Nanobody recognition of an AtuA-like ferredoxin-fold protein

The target is an AtuA-like ferredoxin-fold domain-containing protein from Actinomycetes.

Target sequence: MTIEAQETTLDVPLFRLAQARSGDKNDTSDITVFMTSRELFEWIEPRLTEQVVKEFMAPLVHGDVQRYLLPRLYAFKFVCHQALGGGGSSSLRGDNLGKSMASALLRWVATDVPSDLARTSPLFDGPPVPTPKVAVR

Starting nanobody, numbered sequentially along the chain: QVQLQESGGGLVQAGGSLRLSCAASGSEDFIVSDGWYRQAPGKQRELVAVIFVGIIKYADSVKGRFTISRDNAKNTVYLQMDSLRPEDTAVYYCNARLNGLGFASYWGQGTQVTVSS

The two are predicted to dock like this:
């Protein structure tokens, strides 16, 4: 009798499947998520939607979220309006705050990822991404 | 799941201080944010302070007077409330949000803070 393990799925933080960068200008923040493969990009695409990102990022994003596809880079760009709520005038110098937006989105957990697909990521066994230590006052 | 136990509320004179605590127990896997909300009689529940994956945000009305912090070893979130005003009178609720499907959210039972003038 052959036993199939094909129902094995994992709940995987996005930082195991992708890298991300973010920046901001005034009260708009952009976050670009680079998936580690085409197959992961295609799997994530119907799941990491504008609505999901807006709901997940709700403590920091009060406006609309717009998603743009960068298929040649296996990437998604999210433009988040009214972001950083109540942030200071130093947002142009806020590399830490900009890194905080990307680092925050990378904590989003993709549920029910096929385990074979998840393990194709070179980041699957890497160290966790550090939690940001930035107060938005 | 996650159980939240609040403590530290009470009656205090205007200008005084209180420290609220919210201890989390159960499965804390995938907790992505911890927050304090408050609800005064006849008003909607409003955000007071939140730690979201290490990023801290305050309501404008409490900036400079309240401080949220987390002790990871104790799985406890604190709200230090200084320079209290009568308008801070409310039931204060702690909240923990989970990552993943549905963005499940857990709430404490609430603790009354009453600030007398």
């Amino acid at each position: 009798m052959t036993i199939e393990a094909q129902e094995t799925t994992l709940d995987v933080p996005l930082f195991r499947l992708a890298q991300a960068r973010s920046g901001d200008k005034n009260d708009t923040s952009d976050i670009t998520v680079f998936m580690t493969s085409r197959e992961l990009f295609e799997w994530i695409e119907p799941r990491l939607t504008e609505q999901v990102v807006k709901e997940f990022m709700a403590p920091l994003v009060h406006g609309d979220v717009q998603r743009y596809l960068l298929p040649r880079l296996y990437a998604f760009k999210f433009v988040c309006h009214q972001a950083l709520g109540g942030g200071g005038s130093s947002s142009l110098r806020g590399d830490n705050l900009g890194k905080s937006m990307a680092s925050a989105l990378l904590r989003w957990v993709a549920t029910d990822v096929p385990s074979d697909l998840a393990r194709t990521s070179p980041l699957f066994d890497g160290p966790p991404v550090p939690t940001p230590k930035v107060a938005v006052r | 799941q996650v159980q939240l136990q609040e403590s530290g509320g009470g009656l205090v004179q205007a200008g005084g201080s209180l420290r609220l605590s919210c201890a989390a127990s159960g499965s804390e896997d995938f907790i992505v944010s911890d927050g304090w909300y408050r609800q005064a009689p006849g008003k909607q529940r409003e955000l007071v302070a939140v730690i979201f994956v290490g990023i801290i945000k305050y309501a404008d009305s409490v900036k400079g007077r309240f401080t949220i912090s987390r002790d990871n070893a104790k799985n406890t979130v604190y709200l230090q409330m200084d320079s209290l005003r009568p308008e801070d009178t409310a039931v204060y609720y702690c909240n923990a949000r989970l990552n993943g499907l549905g963005f499940a959210s857990y709430w404490g039972q609430g603790t009354q803070v009453t600030v007398s003038s």

All structures and outcomes here are computed, not measured, and each effect comes from comparing predicted interfaces.

Round 1. The replacement F52L is made in the binder's CDR2, and the modelled interface deteriorates. The original phenylalanine lies against a largely nonpolar helical patch formed by target F56, M57, P59, L60 and A104. With leucine there is no reliable docking arrangement, so the cause cannot be traced to particular contacts. F52 stays.

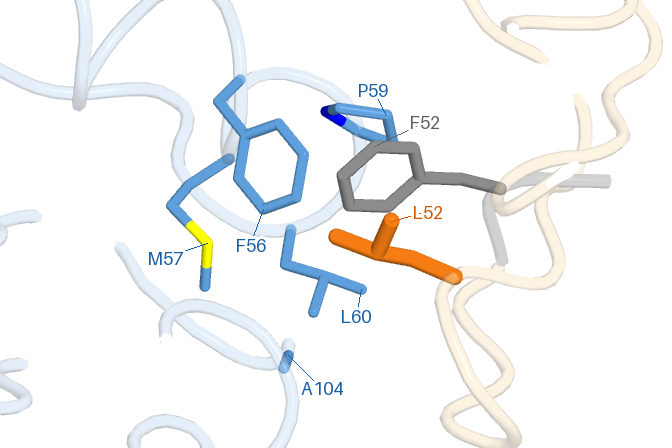
F52L beside target F56, M57, P59, L60 and A104, with the old side chain gray, the new one orange and the target's residues blue. In every panel, a dashed line is a polar contact in that particular model; the text counts only contacts that most of the models share.

Round 2. With F52V at the same site, the variant scores about level with the working design. Valine reaches only target P59 and L60, giving up F56, M57 and A104. Since it is smaller than leucine, lost bulk alone cannot account for round 1. The working design is unchanged.

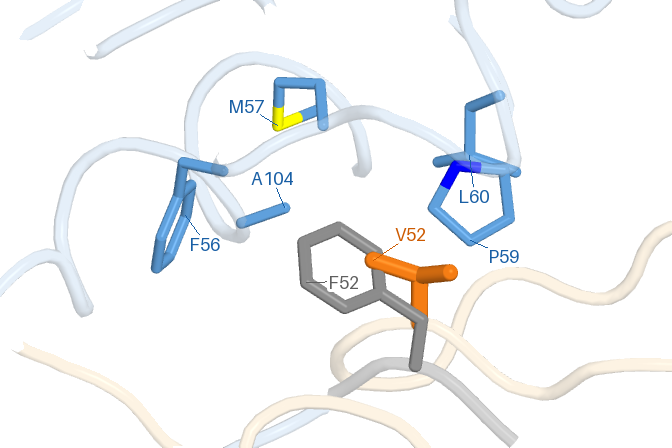
F52V with target F56, M57, P59, L60 and A104.

Round 3. E28T is introduced in CDR1, and the modelled interface improves. Neither glutamate nor threonine makes a lasting contact with the target, although the binder settles into a different position. The contacts do not explain the gain, which may be an indirect effect of the loop's charge or shape. T28 joins the working design.

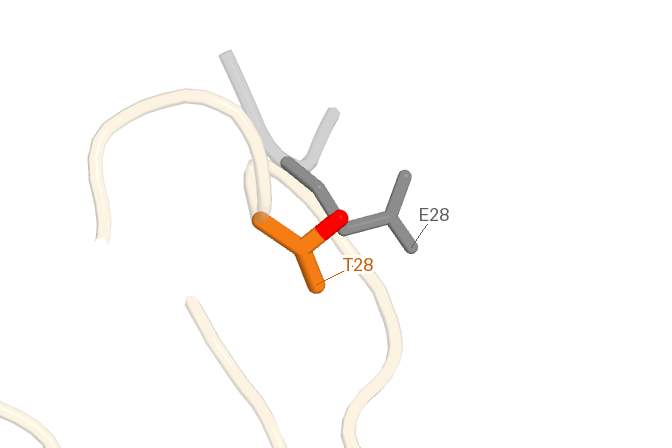
E28T, with no target residue near enough to be drawn.

Round 4. F52L in CDR2 and N99Q in CDR3 together score above the working design. L52 keeps target M57 and L60 but lets go of F56 and P59. Q99, an amide one carbon longer than asparagine, still rests on target W108 and V109 and hydrogen-bonds to the V109 backbone, though the bond to the R107 backbone is lost. Binder R97 gains a hydrogen bond to the backbone of target A58, while binder F103 leaves target W108. Both replacements are kept. Neither can take sole credit, and the contrast with round 1 suggests that the effect of L52 depends on the rest of the binder.

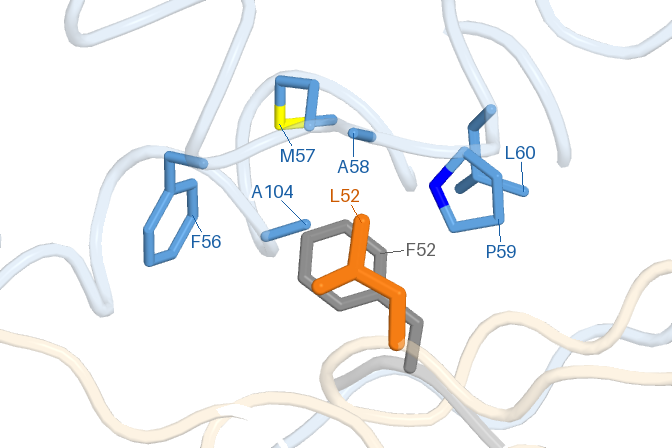
F52L with target F56, M57, A58, P59, L60 and A104.

Round 5. The CDR2 pair L52P and G54L scores far below the working design. Previously L52 lay on target M57 and L60, and G54 just grazed target P132 and V134. The variant has no dependable pose. Proline restricts the backbone and leucine adds bulk where there was no side chain, so either could distort the loop. Both are discarded.

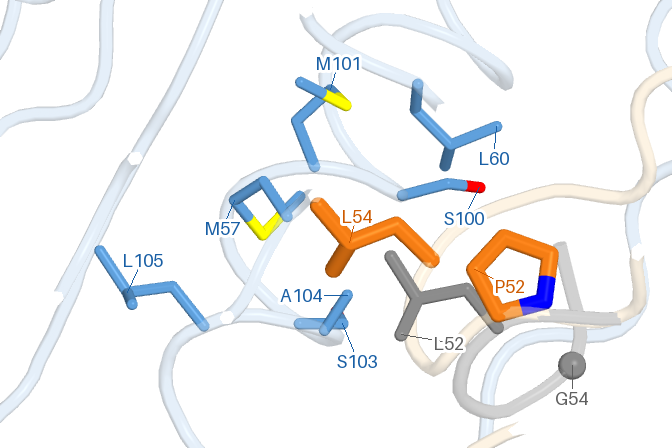
G54L and L52P laid onto the earlier design's pose, near target M57, L60, S100, M101 and A104.

Round 6. After I56R in CDR2, the modelled interface deteriorates sharply. Isoleucine only brushes target V134 and A135, and arginine only brushes target D95 in a shifted pose, with no salt bridge. Such faint contacts hardly explain so large a loss. The branched, nonpolar isoleucine may help to hold the loop in shape, and it is retained.

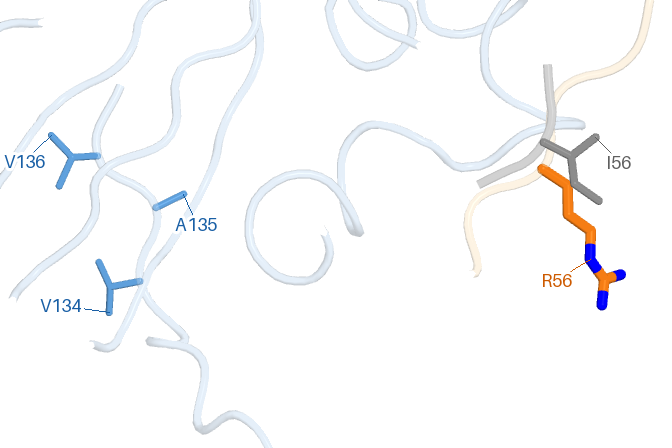
I56R near target V134, A135 and V136.

Round 7. V53F, also in CDR2, improves the modelled interface. Phenylalanine meets the same target residues as valine: F56, A104 and R107. The broad ring probably covers this surface more fully, as it suits an aromatic neighbour, a small methyl group and the long stem of an arginine. F53 is carried forward.

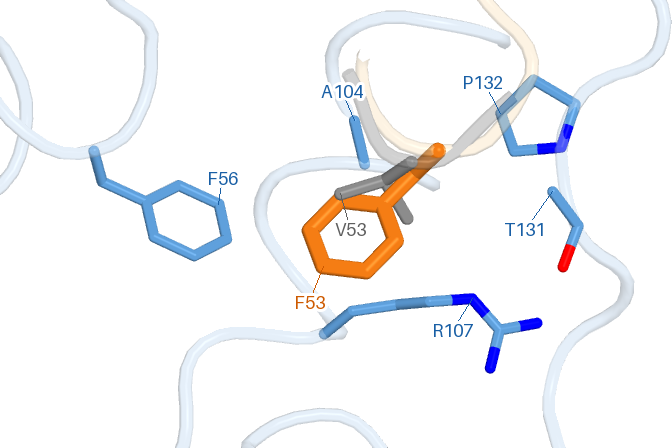
V53F with target F56, A104, R107, T131 and P132.

Round 8. With Q99F in CDR3, the variant scores well below the working design. Glutamine combines packing on target W108 and V109 with a hydrogen bond to the V109 backbone, whereas the phenylalanine variant cannot be placed with confidence. A rigid ring with no hydrogen-bonding group is plausibly a poor partner for exposed backbone. Q99 remains.

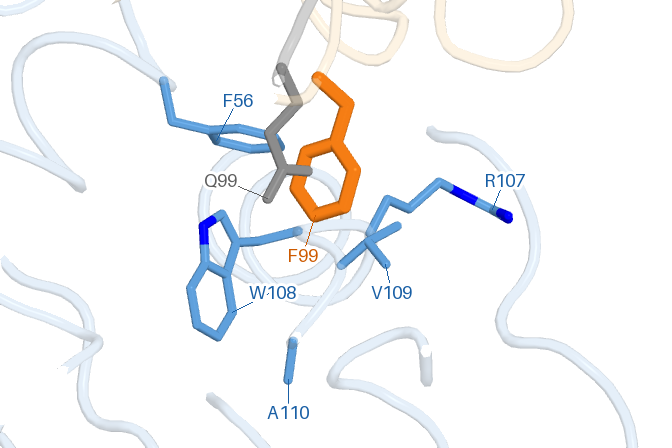
Q99F laid onto the earlier design's pose, beside target F56, R107, W108 and V109.

Round 9. F30S is made in CDR1, and the modelled interface deteriorates greatly. The phenylalanine leans on target V109, while serine has no persistent partner. Removing the ring takes away a nonpolar contact and may also loosen the binder's own loop. The working design keeps F30.

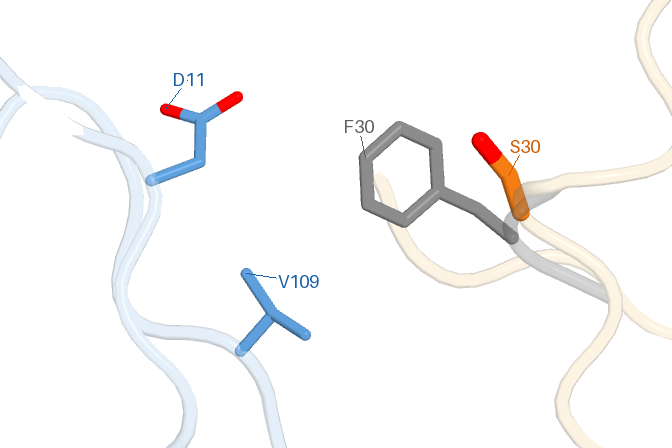
F30S near target D11 and V109.

Round 10. The CDR2 replacement L52W scores far below the working design. Tryptophan retains leucine's contacts with target M57 and L60, adds F56 and A104, and hydrogen-bonds to the F56 backbone. Meanwhile, binder R97 loses its own bond to that backbone. The large indole may therefore gain its contacts by displacing a more useful one. L52 stays.

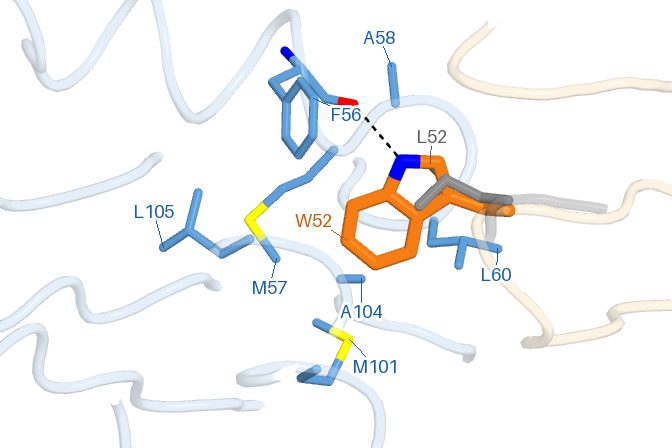
L52W among target F56, M57, A58, L60, M101 and A104.

Round 11. F103N in CDR3 causes the modelled interface to deteriorate. Phenylalanine sits against target E55 and F56, but the short, polar asparagine scarcely reaches E55. Binder R97 again loses its bond to the target F56 backbone, and a new salt bridge from binder D82 to target R137 does not compensate. The site appears to need more nonpolar surface, and the replacement is dropped.

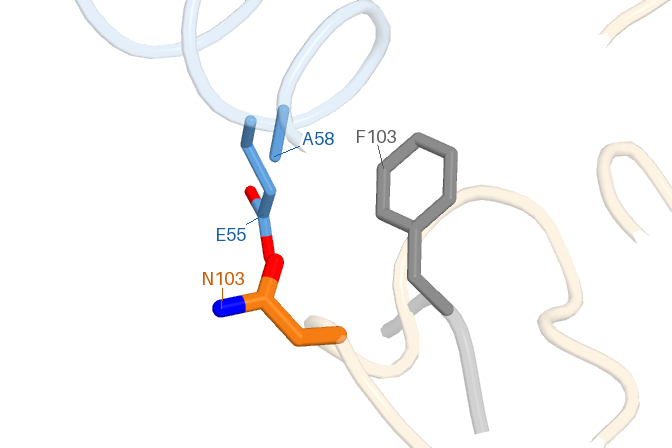
F103N near target E55 and A58, with the old binder laid onto the new pose.

Round 12. With L101R in CDR3, the variant scores above the working design. Leucine has no stable contact at this stage. Arginine forms salt bridges with target D11 and D112 and lies along T111, a natural match between a long, positive side chain and acidic loops. The pose shifts, and binder Q99 gains a hydrogen bond to the backbone of target R107. R101 is adopted.

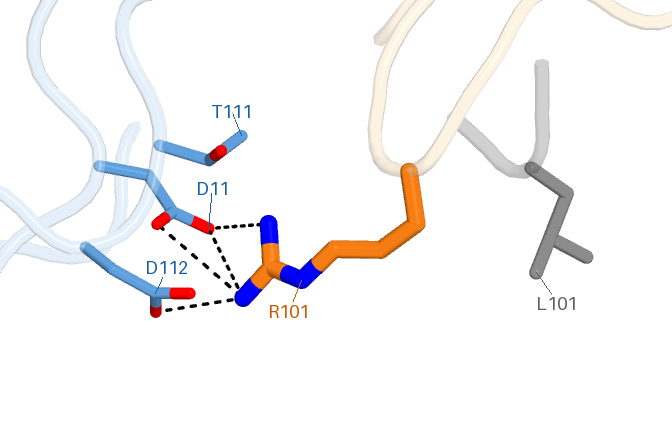
L101R with target D11, T111 and D112, the old binder laid onto the new pose.

Round 13. D29S and F30S in CDR1 are combined with G100R in CDR3, and the modelled interface deteriorates severely. Binder position 29 has no regular contact before or after, S30 gives up target V109, and R100 loses glycine's light touch on target T111. The binder moves, and its R97 bond to the target F56 backbone breaks. F30S alone was costly in round 9 and may suffice here, so the other two cannot be judged. None is kept.

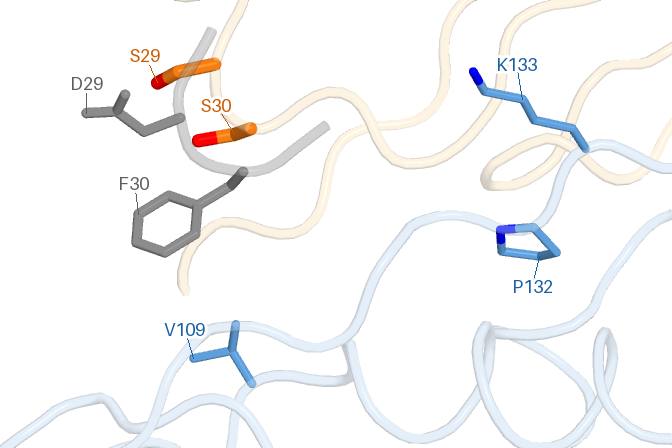
F30S and D29S near target V109, P132 and K133.

Round 14. F103M in CDR3 leaves the modelled interface essentially unchanged. Methionine covers target E55 and F56 just as phenylalanine does. Taken with round 11, this suggests that a sizeable nonpolar side chain is enough and an aromatic ring is optional. The working design continues with F103.

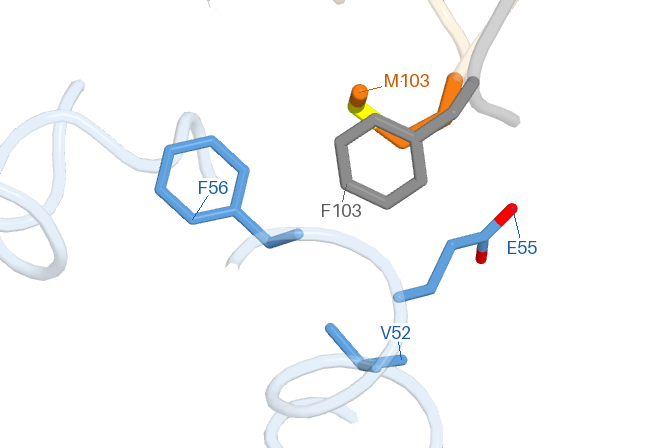
F103M beside target V52, E55 and F56.

Round 15. D29S and F30G in CDR1, with L52F in CDR2, score below the working design. Binder position 29 stays out of contact, and G30 loses target V109. F52 adds target F56 and A104 to leucine's M57, P59 and L60. In the altered pose, binder S69 reaches target V136, but binder V32 leaves target F56, binder I55 leaves target M101, and the R97 bond to the F56 backbone disappears. Losing F30 is a likely contributor, although the effects cannot be separated. All three are set aside.

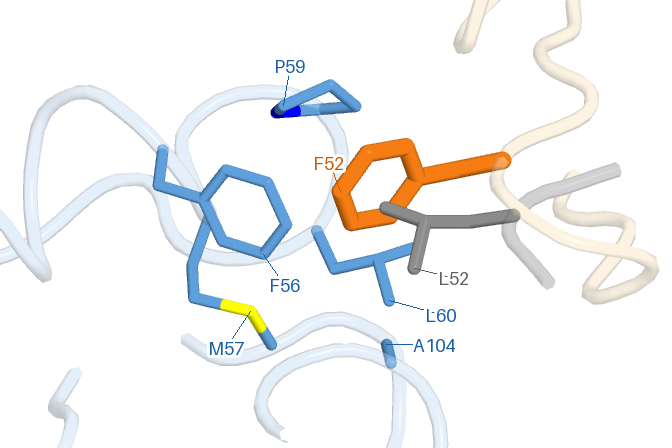
L52F with target F56, M57, P59, L60 and A104.

Round 16. G54E in CDR2 is joined by G100Q and F103M in CDR3, and the modelled interface improves. E54 trades glycine's backbone hydrogen bond to target N96 for packing on target S100 and P132. Binder Q100 makes no lasting contact where glycine grazed target T111, and M103 preserves the contacts with target E55 and F56. F103M alone was neutral, so the gain probably involves one or both glycine replacements. All three enter the working design.

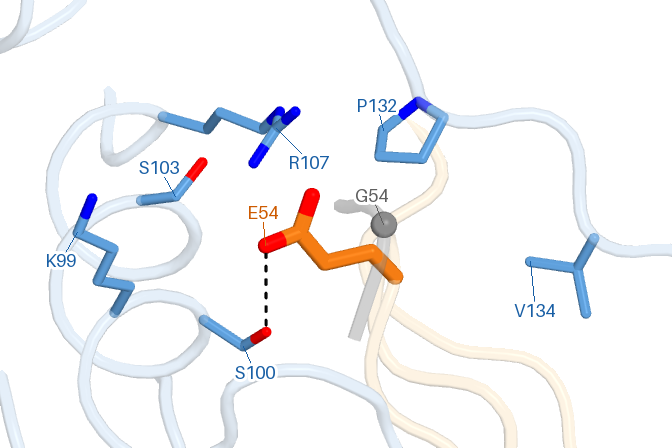
G54E with target K99, S100, S103, R107, P132 and V134.

Round 17. I55M in CDR2 and Q99I in CDR3 together score far below the working design. M55 keeps isoleucine's contacts with target L60, S100 and M101. I99 still touches target F56 and V109 but loses W108 and the hydrogen bonds to the R107 and V109 backbone. As the pose shifts, binder V32 and R97 lose their holds on target F56, and binder M103 leaves target E55. The missing amide is the likelier cause, in line with round 8, but I55M is not tested alone. Neither is retained.

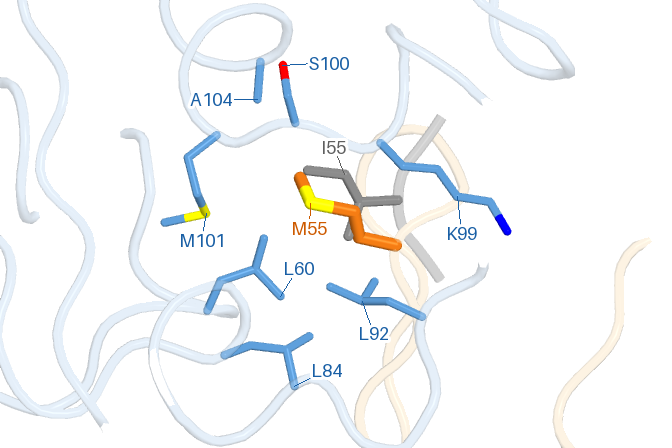
I55M among target L60, L84, L92, S100, M101 and A104.

The best design overall is that of round 16, which carries E28T, F52L, V53F, G54E, N99Q, G100Q, L101R and F103M. It scores far above the starting nanobody, and its interface is predicted with confidence.

Final sequence: QVQLQESGGGLVQAGGSLRLSCAASGSTDFIVSDGWYRQAPGKQRELVAVILFEIIKYADSVKGRFTISRDNAKNTVYLQMDSLRPEDTAVYYCNARLQQRGMASYWGQGTQVTVSS

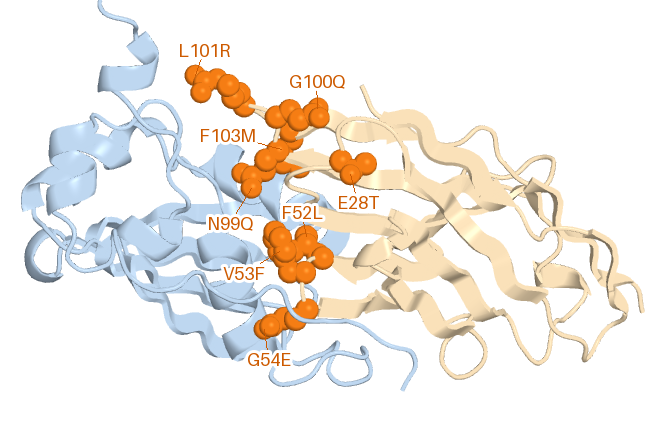
The final complex, with the target pale blue, the binder pale orange and the side chains that differ from the start as orange spheres.

For this target, the predictions favor nonpolar coverage of the helical surface around F56, M57, P59, L60 and A104. Binder V32, V50, L52, F53 and I55 supply it, along with methionine or phenylalanine at 103. Position 53 benefits from an aromatic ring, while the choice at 52 depends on context. At the margins, binder E54 rests on target S100 and P132, and binder K57 hydrogen-bonds to target H62.

They also favor precise polar partners in CDR3: R97 for the backbone of target E55 and F56, an amide at 99 for the backbone of target R107 and V109, and arginine at 101 for target D11 and D112. Binder F30 and I56 are best preserved despite their sparse contacts. The models argue against tryptophan at binder position 52, arginine at 56, nonpolar residues at 99, a short polar residue at 103, and the pairing of P52 with L54. Extra contacts are not expected to help when they cost R97 its hydrogen bond to the target F56 backbone.